# Replacements in a minibinder against shikimate dehydrogenase

The binder covered a patch of shikimate dehydrogenase from Deinococci made largely of loops, with exposed backbone, a few nonpolar side chains and charged residues around them. It lay across this surface with two helices.

Target sequence: MHLVAVVSSDPDLAHALRGYRDDAQRFLLHPIPAGAAKVWFPALRALDFAGALVLDEAQQADALALADRASLEASEVGAADALTVTQAGVVADYHFGRALIQALRSRLWDPRGANGVILGNGREAHAVARALASDGVRHLTLLATSRPDAERMVPQLAASTDVVATTSDDPIAVRLLEGADLIVRADRALRLPPALVGPHLTVVDLVPGAMSNLRREAIAAGALTLDRRDVEAHRLHVALAQVLGAGVTVEPLLQALLRDR

Starting binder: MSRRKRAILARLEALIEKAQRALERFLARRRRARRRADDDDDDRRRRRDDDEREDRRYRELTARHIGRKIRRAAELL

Backbone model:
């Protein structure tokens, strides 16, 4: 039986995962309230955990700093959302960007060759930008509240992806939004004009909380629409598979998470 | 053809039909918005050309969206 910690400050997630056990695949999820990583991190090896899902954003930088090794993604993003306990040490990973790619593909939508617009400049926006660029997106627009914020992300992206940095008040932003196939909203302050929302769009709204106006408008317009919970579900899948060192079936876990809705 | 493959194809067909109906509503909404902003009767030929150009653009964008679904479905089959 493999023990996997789930470090989260979300009480609904902690409730849904309490006592979650998969006997066929031999793993158990143990929710841990968010706290100082210096306290829970050493316990992973001492209590023979296979690893941890570090879903609390405030803990992710410390989790990376405490790990013995890190993936390229974790190092570049500066955070770990998963820790794998191995004989050689604890390995940090960051899966949020890959999770978004998997979520899109599970909805029969392939990001390769697409024109993408990312609304935001935070850690998750950077991870999504890197994952989309690595997956072969043709063009990325990085739209932030200020130009220096948007421009900070540009040098870190793959040379094979055309990248434009802009702000919401720049006239070119509307044209780039009009040509988009994919919109990823990662900043509560940034909005998509409703007139641009149509069935040609895929919209991923990563801002936490209740049904946003963007999500309602996208659904009504017939756009493919995902929210943060869709991406988080795929993050659990990708991270669990890595921590356990094997492919996993997560449909029962995903059903348990949806049941609390 | 297996039960799984039939399910993927049925899902794909339903998504395509839904997208096409939504596209016609979207194009109509865009045309109405353009006409509310237009004060000049002498612009009727320009309006028709603009409508056709914008309709073609969004039909192409929607076809690309559908094409991504078809490509992904083909990978699963």
């Amino acid at each position: 039986m493999h023990l996997v910690a789930v470090v989260s400050s979300d009480p609904d997630l902690a409730h849904a995962l309490r006592g979650y056990r998969d006997d066929a695949q031999r793993f158990l999820l143990h929710p841990i309230p968010a706290g100082a990583a210096k306290v829970w991190f050493p316990a992973l090896r001492a209590l023979d955990f296979a690893g941890a899902l570090v879903l609390d954003e405030a803990q992710q930088a410390d989790a990376l700093a405490l790990a013995d090794r890190a993936s390229l993604e974790a190092s570049e993003v500066g955070a770990a959302d998963a820790l794998t306990v191995t004989q050689a040490g604890v390995v940090a990973d960051y899966h949020f960007g890959r999770a978004l790619i998997q979520a899109l593909r599970s909805r029969l939508w392939d990001p390769r060759g697409a024109n993408g617009v990312i609304l935001g400049n935070g850690r998750e926006a950077h991870a999504v930008a890197r994952a989309l660029a690595s997956d072969g997106v043709r063009h990325l627009t990085l739209l932030a509240t200020s130009r220096p914020d948007a421009e900070r992300m540009v040098p870190q992206l793959a040379a094979s992806t055309d990248v434009v940095a802009t702000t919401s008040d720049d006239p070119i932003a509307v044209r780039l939004l009009e040509g988009a196939d994919l919109i990823v909203r990662a900043d509560r302050a940034l909005r998509l004009p409703p007139a641009l929302v149509g069935p040609h769009l895929t919209v991923v709204d990563l801002v936490p909380g209740a049904m946003s106006n963007l999500r309602r408008e996208a659904i009504a317009a017939g756009a493919l629409t995902l929210d943060r919970r869709d991406v988080e579900a795929h993050r659990l899948h990708v991270a669990l598979a890595q921590v356990l060192g094997a492919g996993v079936t997560v449909e029962p876990l995903l059903q348990a998470l949806l049941r609390d809705r | 053809m297996s039960r799984r493959k039939r399910a993927i194809l049925a899902r794909l067909e339903a998504l395509i039909e839904k997208a096409q109906r939504a596209l016609e509503r979207f194009l109509a909404r865009r045309r109405r918005a353009r006409r509310r902003a237009d004060d000049d009767d002498d612009d009727r030929r320009r309006r028709r050309d603009d409508d056709e150009r914008e309709d073609r653009r969004y039909r192409e964008l929607t076809a690309r969206h559908i094409g991504r679904k078809i490509r992904r479905a083909a990978e699963l089959l």

Every complex described here was modelled, so both the structures and the binding outcomes are predictions, not measurements. Each design was built on, and compared with, the best so far, called the incumbent. Residues numbered up to 77 are the binder's; higher numbers are the target's.

## Design 1: L23F

L23, in the binder's first helix, rested against target P199. With phenylalanine there, predicted affinity decreased sharply. The ring hardly reached P199, and binder F26 lost V197, suggesting that the extra bulk unsettled the local fit.

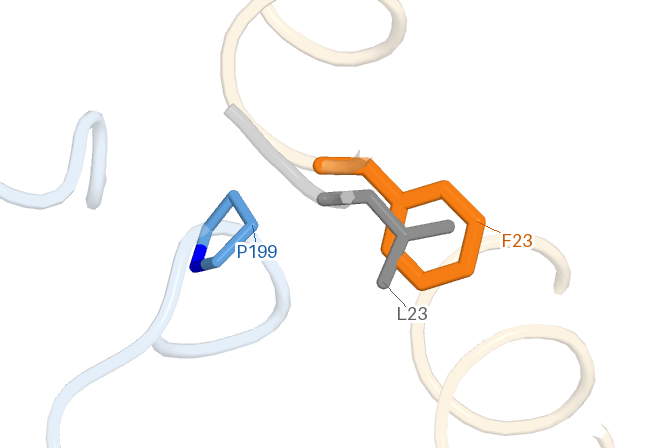
L23F near P199, with the old side chain gray, the new one orange and target residues blue. The close-ups each come from a single predicted structure, whose polar contacts are dashed; only those that persist from model to model count as bonds in the text.

## Design 2: L61Q and R64E

In the second helix, L61 lay against target H200 and R64 formed a salt bridge with D181. The modelled interaction got weaker. Q61 kept H200 and hydrogen-bonded to the G179 and A180 backbone, but E64 put a negative charge beside D181. Repulsion was a plausible cause, though neither replacement was tested alone.

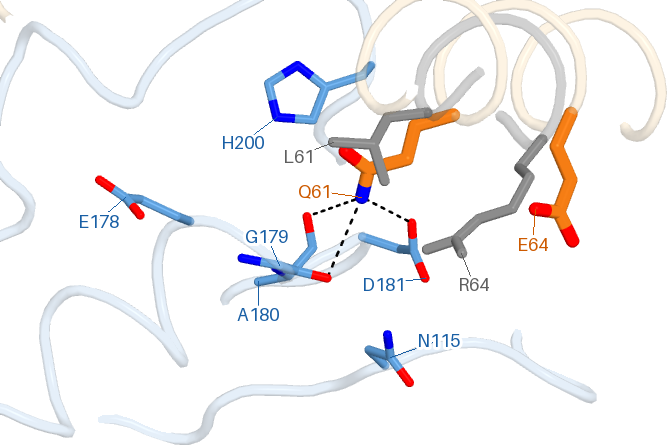
L61Q and R64E with target G179, A180, D181 and H200.

## Design 3: R72H

R72, in the second helix, touched target R105 and L108 and hydrogen-bonded to the R105 backbone. Histidine was far inferior by the score. It kept these contacts and added D110, while binder R11 lost L108, changes too small to explain the drop readily.

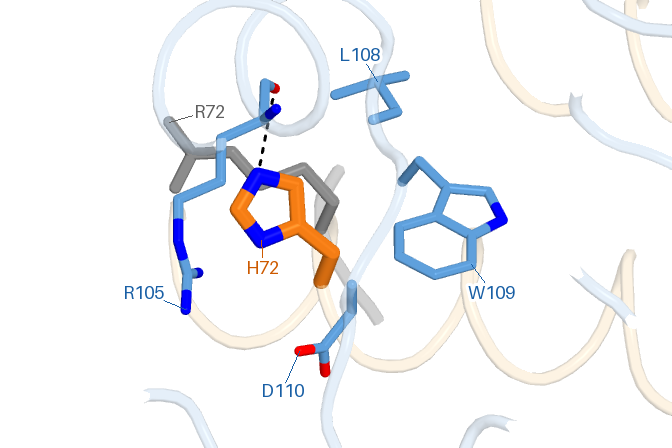
R72H with target R105, L108 and D110.

## Design 4: F26T

F26, in the first helix, spread across the target loop from V197 to H200. Threonine was predicted to diminish binding greatly, and the binder could not be placed reliably. A small polar side chain probably could not cover the loop as the ring had.

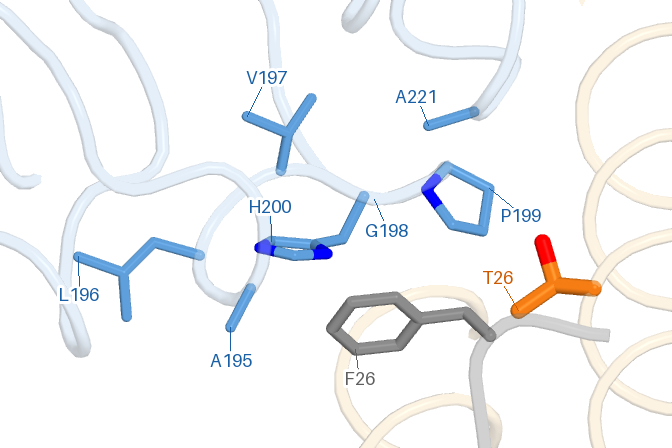
F26T with target V197, G198, P199 and H200.

## Design 5: E75V

E75, near the end of the second helix, paired with target R112 but sat near the like-charged D110. Predicted affinity stayed about level. Valine made no lasting contact, so losing an attraction and a repulsion together may have cancelled out.

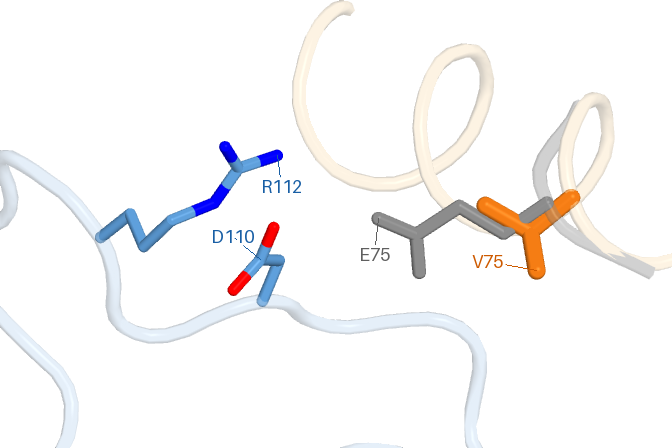
E75V with target D110 and R112.

## Design 6: R30F

From the first helix, R30 hydrogen-bonded to the backbone of target A195. The modelled interaction became much weaker. Phenylalanine only grazed A195, and its inability to donate a side-chain hydrogen bond may have mattered.

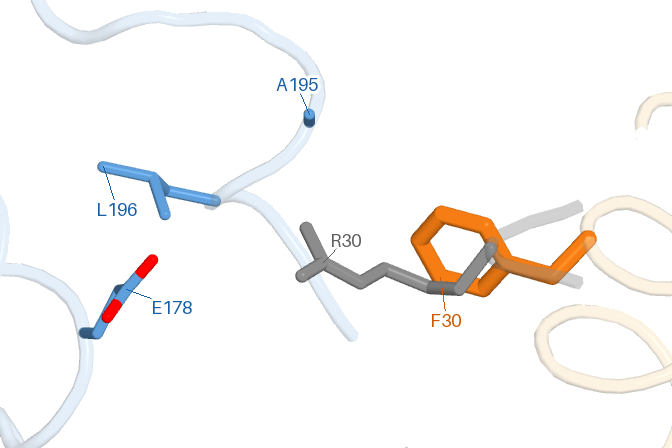
R30F with target E178, A195 and L196.

## Design 7: R29D and T62R

R29 hydrogen-bonded to the target's V197 backbone, while T62, on the second helix, only brushed P199 and H200. Predicted affinity decreased steeply, and no dependable binding arrangement emerged. Aspartate may have been repelled by backbone oxygens, or arginine may have crowded the loop; the pairing left this open.

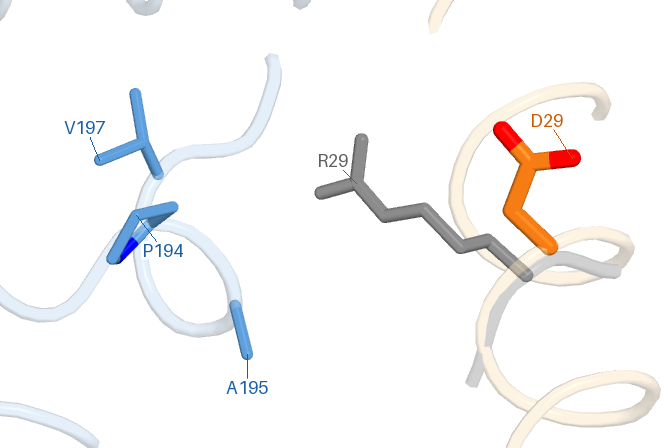
R29D with target P194, A195 and V197.

## Design 8: E75Q

This replacement removed the charge of E75, which lay between target R112 and D110. The design roughly tied with the incumbent by the score. Glutamine scarcely met D110 and lost the salt bridge, which, as with valine, appeared dispensable.

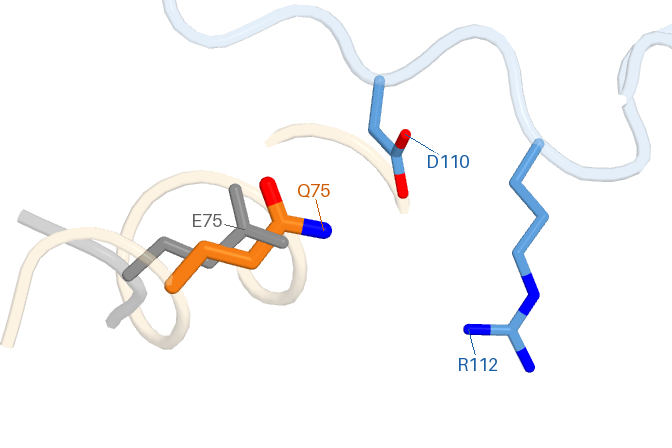
E75Q with target D110 and R112.

## Design 9: L61F

L61, the leucine against target H200, became phenylalanine. This was predicted to diminish binding severely. The model gave no trustworthy placement, perhaps because a rigid ring did not fit the space beside H200.

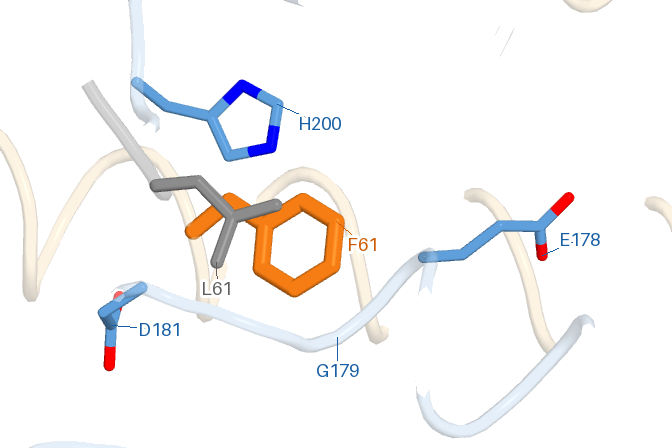
L61F with target G179, D181 and H200.

## Design 10: L23W

Tryptophan took the place of L23, which touched target P199. The modelled interaction got far weaker, with the binder's position left uncertain. Both aromatic replacements here thus pointed to limited room.

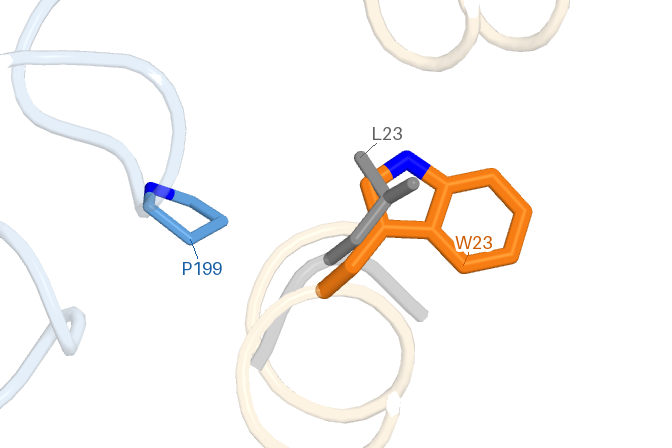
L23W with target P199.

## Design 11: K69T

K69, in the second helix, leaned on target L108 and hydrogen-bonded to the R107 backbone. Predicted affinity increased, and this design became the incumbent. Threonine still touched L108 and now bonded to that residue's backbone. A short, neutral side chain may have suited this arginine-rich stretch better than another positive charge.

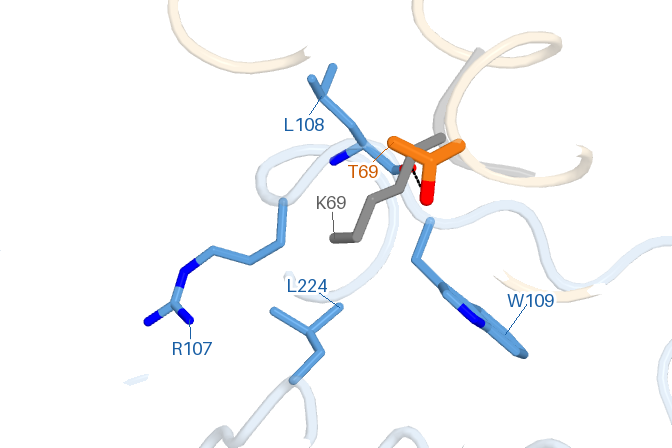
K69T with target R107, L108 and W109.

## Design 12: R57K and L61I

R57, in the second helix, held target E178 through a salt bridge, packing and a backbone hydrogen bond; L61 touched H200. The pair proved far inferior by the score. Lysine kept only the salt bridge. Isoleucine touched G179 and H200, but binder H65 lost H200 and R68 lost W109. Either replacement could have disturbed the helix's seating.

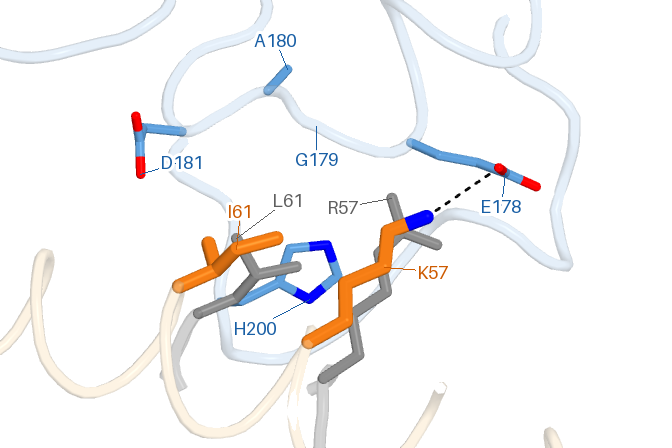
L61I and R57K with target E178, G179 and H200.

## Design 13: T62V

T62 lay just within reach of target P199 and H200. With valine, the modelled interaction was essentially unchanged, and the incumbent stayed. Valine settled against both residues, but backbone hydrogen bonds from binder R29 and R57 disappeared, possibly offsetting the gain.

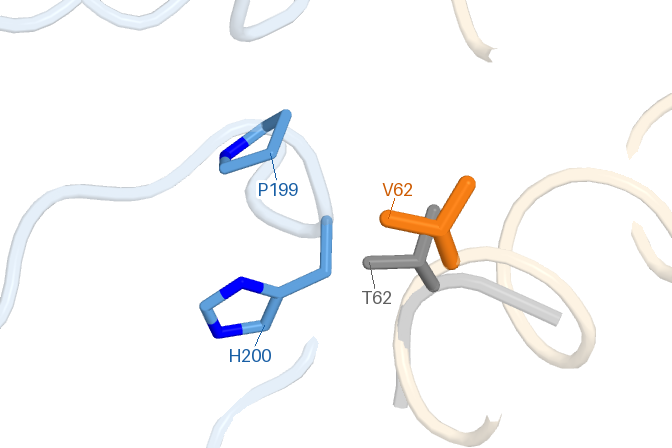
T62V with target P199 and H200.

## Design 14: A22V

A22, in the first helix, sat against target P199. Valine was predicted to diminish binding. It touched G222 instead, and binder T69 lost its hydrogen bond to L108, hinting that the branched side chain nudged the binder out of place.

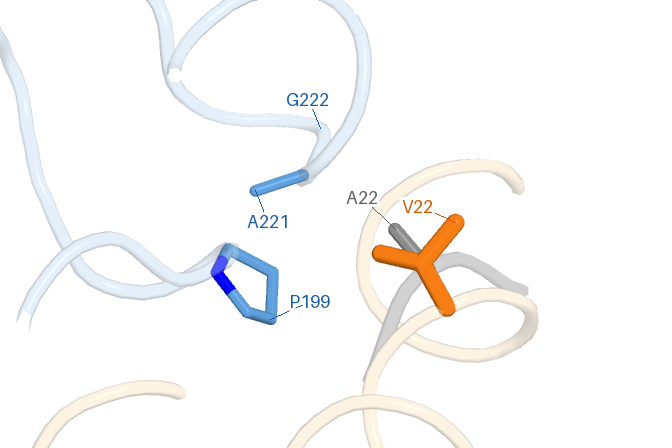
A22V with target P199, A221 and G222.

## Design 15: H65R and R72Y

H65, in the second helix, touched target H200, while R72 contacted L108 and R105, including the latter's backbone. Together the replacements were predicted to boost binding, giving a new incumbent.

R65 hydrogen-bonded to the P199 and G222 backbone and lay along H200 and L224, as suits a long side chain tipped with hydrogen-bond donors. Y72 covered R105, L108 and D110. The first helix exchanged contacts too: L12 gained L108, A22 moved from P199 to G222, F26 gained A221, and F26 and R29 left V197. Neither replacement could be credited alone, and histidine at 72 had touched the same residues as tyrosine yet fared poorly.

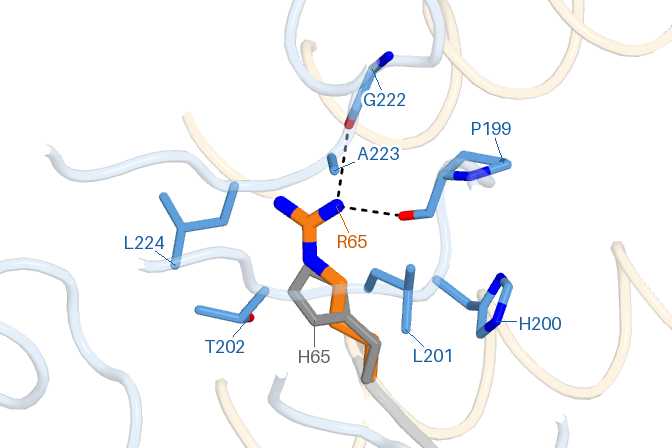
H65R with target P199, H200, G222 and L224.

## Design 16: R68Y and A73M

In the second helix, R68 lay on target W109 and A114 and hydrogen-bonded to the D110 backbone; A73 only skimmed L108. Predicted affinity decreased greatly. Tyrosine traded the D110 bond for one to D181, and methionine reached L108, but binder L12, A22 and R65 lost L108, G222 and L224, respectively. The new contacts may have come at the expense of the wider fit, with either replacement responsible.

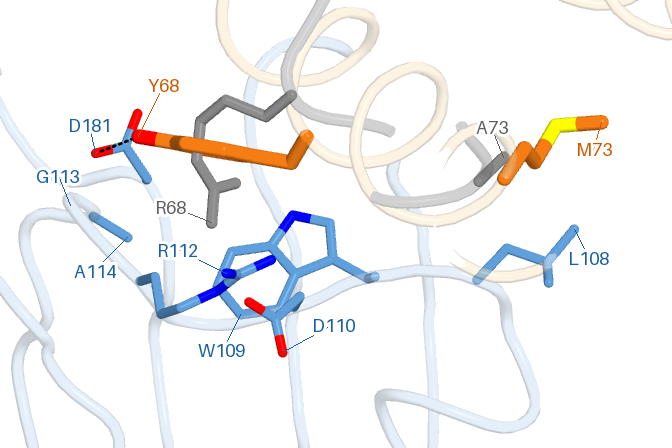
R68Y and A73M with target L108, W109, D110, A114 and D181.

## What the target wanted from a binder

The best design was Design 15, carrying K69T, H65R and R72Y. It was superior to the start by the score, and its interface was predicted with confidence.

Its sequence: MSRRKRAILARLEALIEKAQRALERFLARRRRARRRADDDDDDRRRRRDDDEREDRRYRELTARRIGRTIRYAAELL

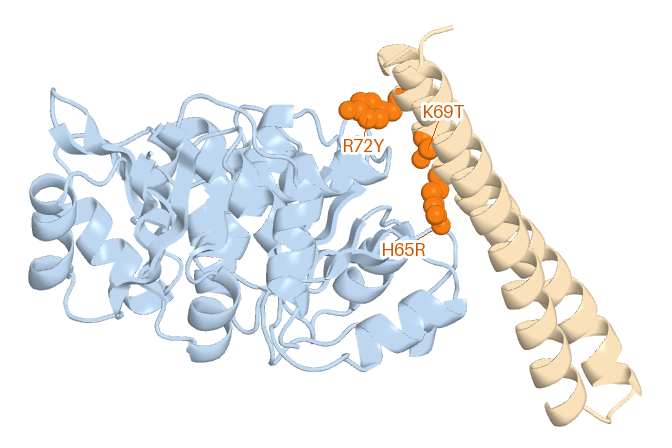
The whole final complex, with the target pale blue, the binder pale orange and side chains that differ from the start as orange spheres.

Two areas carried the modelled interface. Around target P199 and H200, the predictions favored a ring at binder position 26, leucine at 23 and 61, and alanine at 22. Around target L108, which binder R11, L12 and L15 also touched, they favored short, neutral threonine at 69. Arginine at 65 and tyrosine at 72 were favored as a pair, bridging both areas.

Arginine suited the target's exposed backbone, and the predictions supported keeping it at 30 and, less certainly because they changed only in pairs, at 29, 57, 64 and 68. Position 75 tolerated neutral side chains, and 62 accepted valine. The predictions argued against aromatic rings at 23, 30 or 61, threonine at 26, valine at 22, histidine at 72 and, tentatively, a negative charge facing target D181.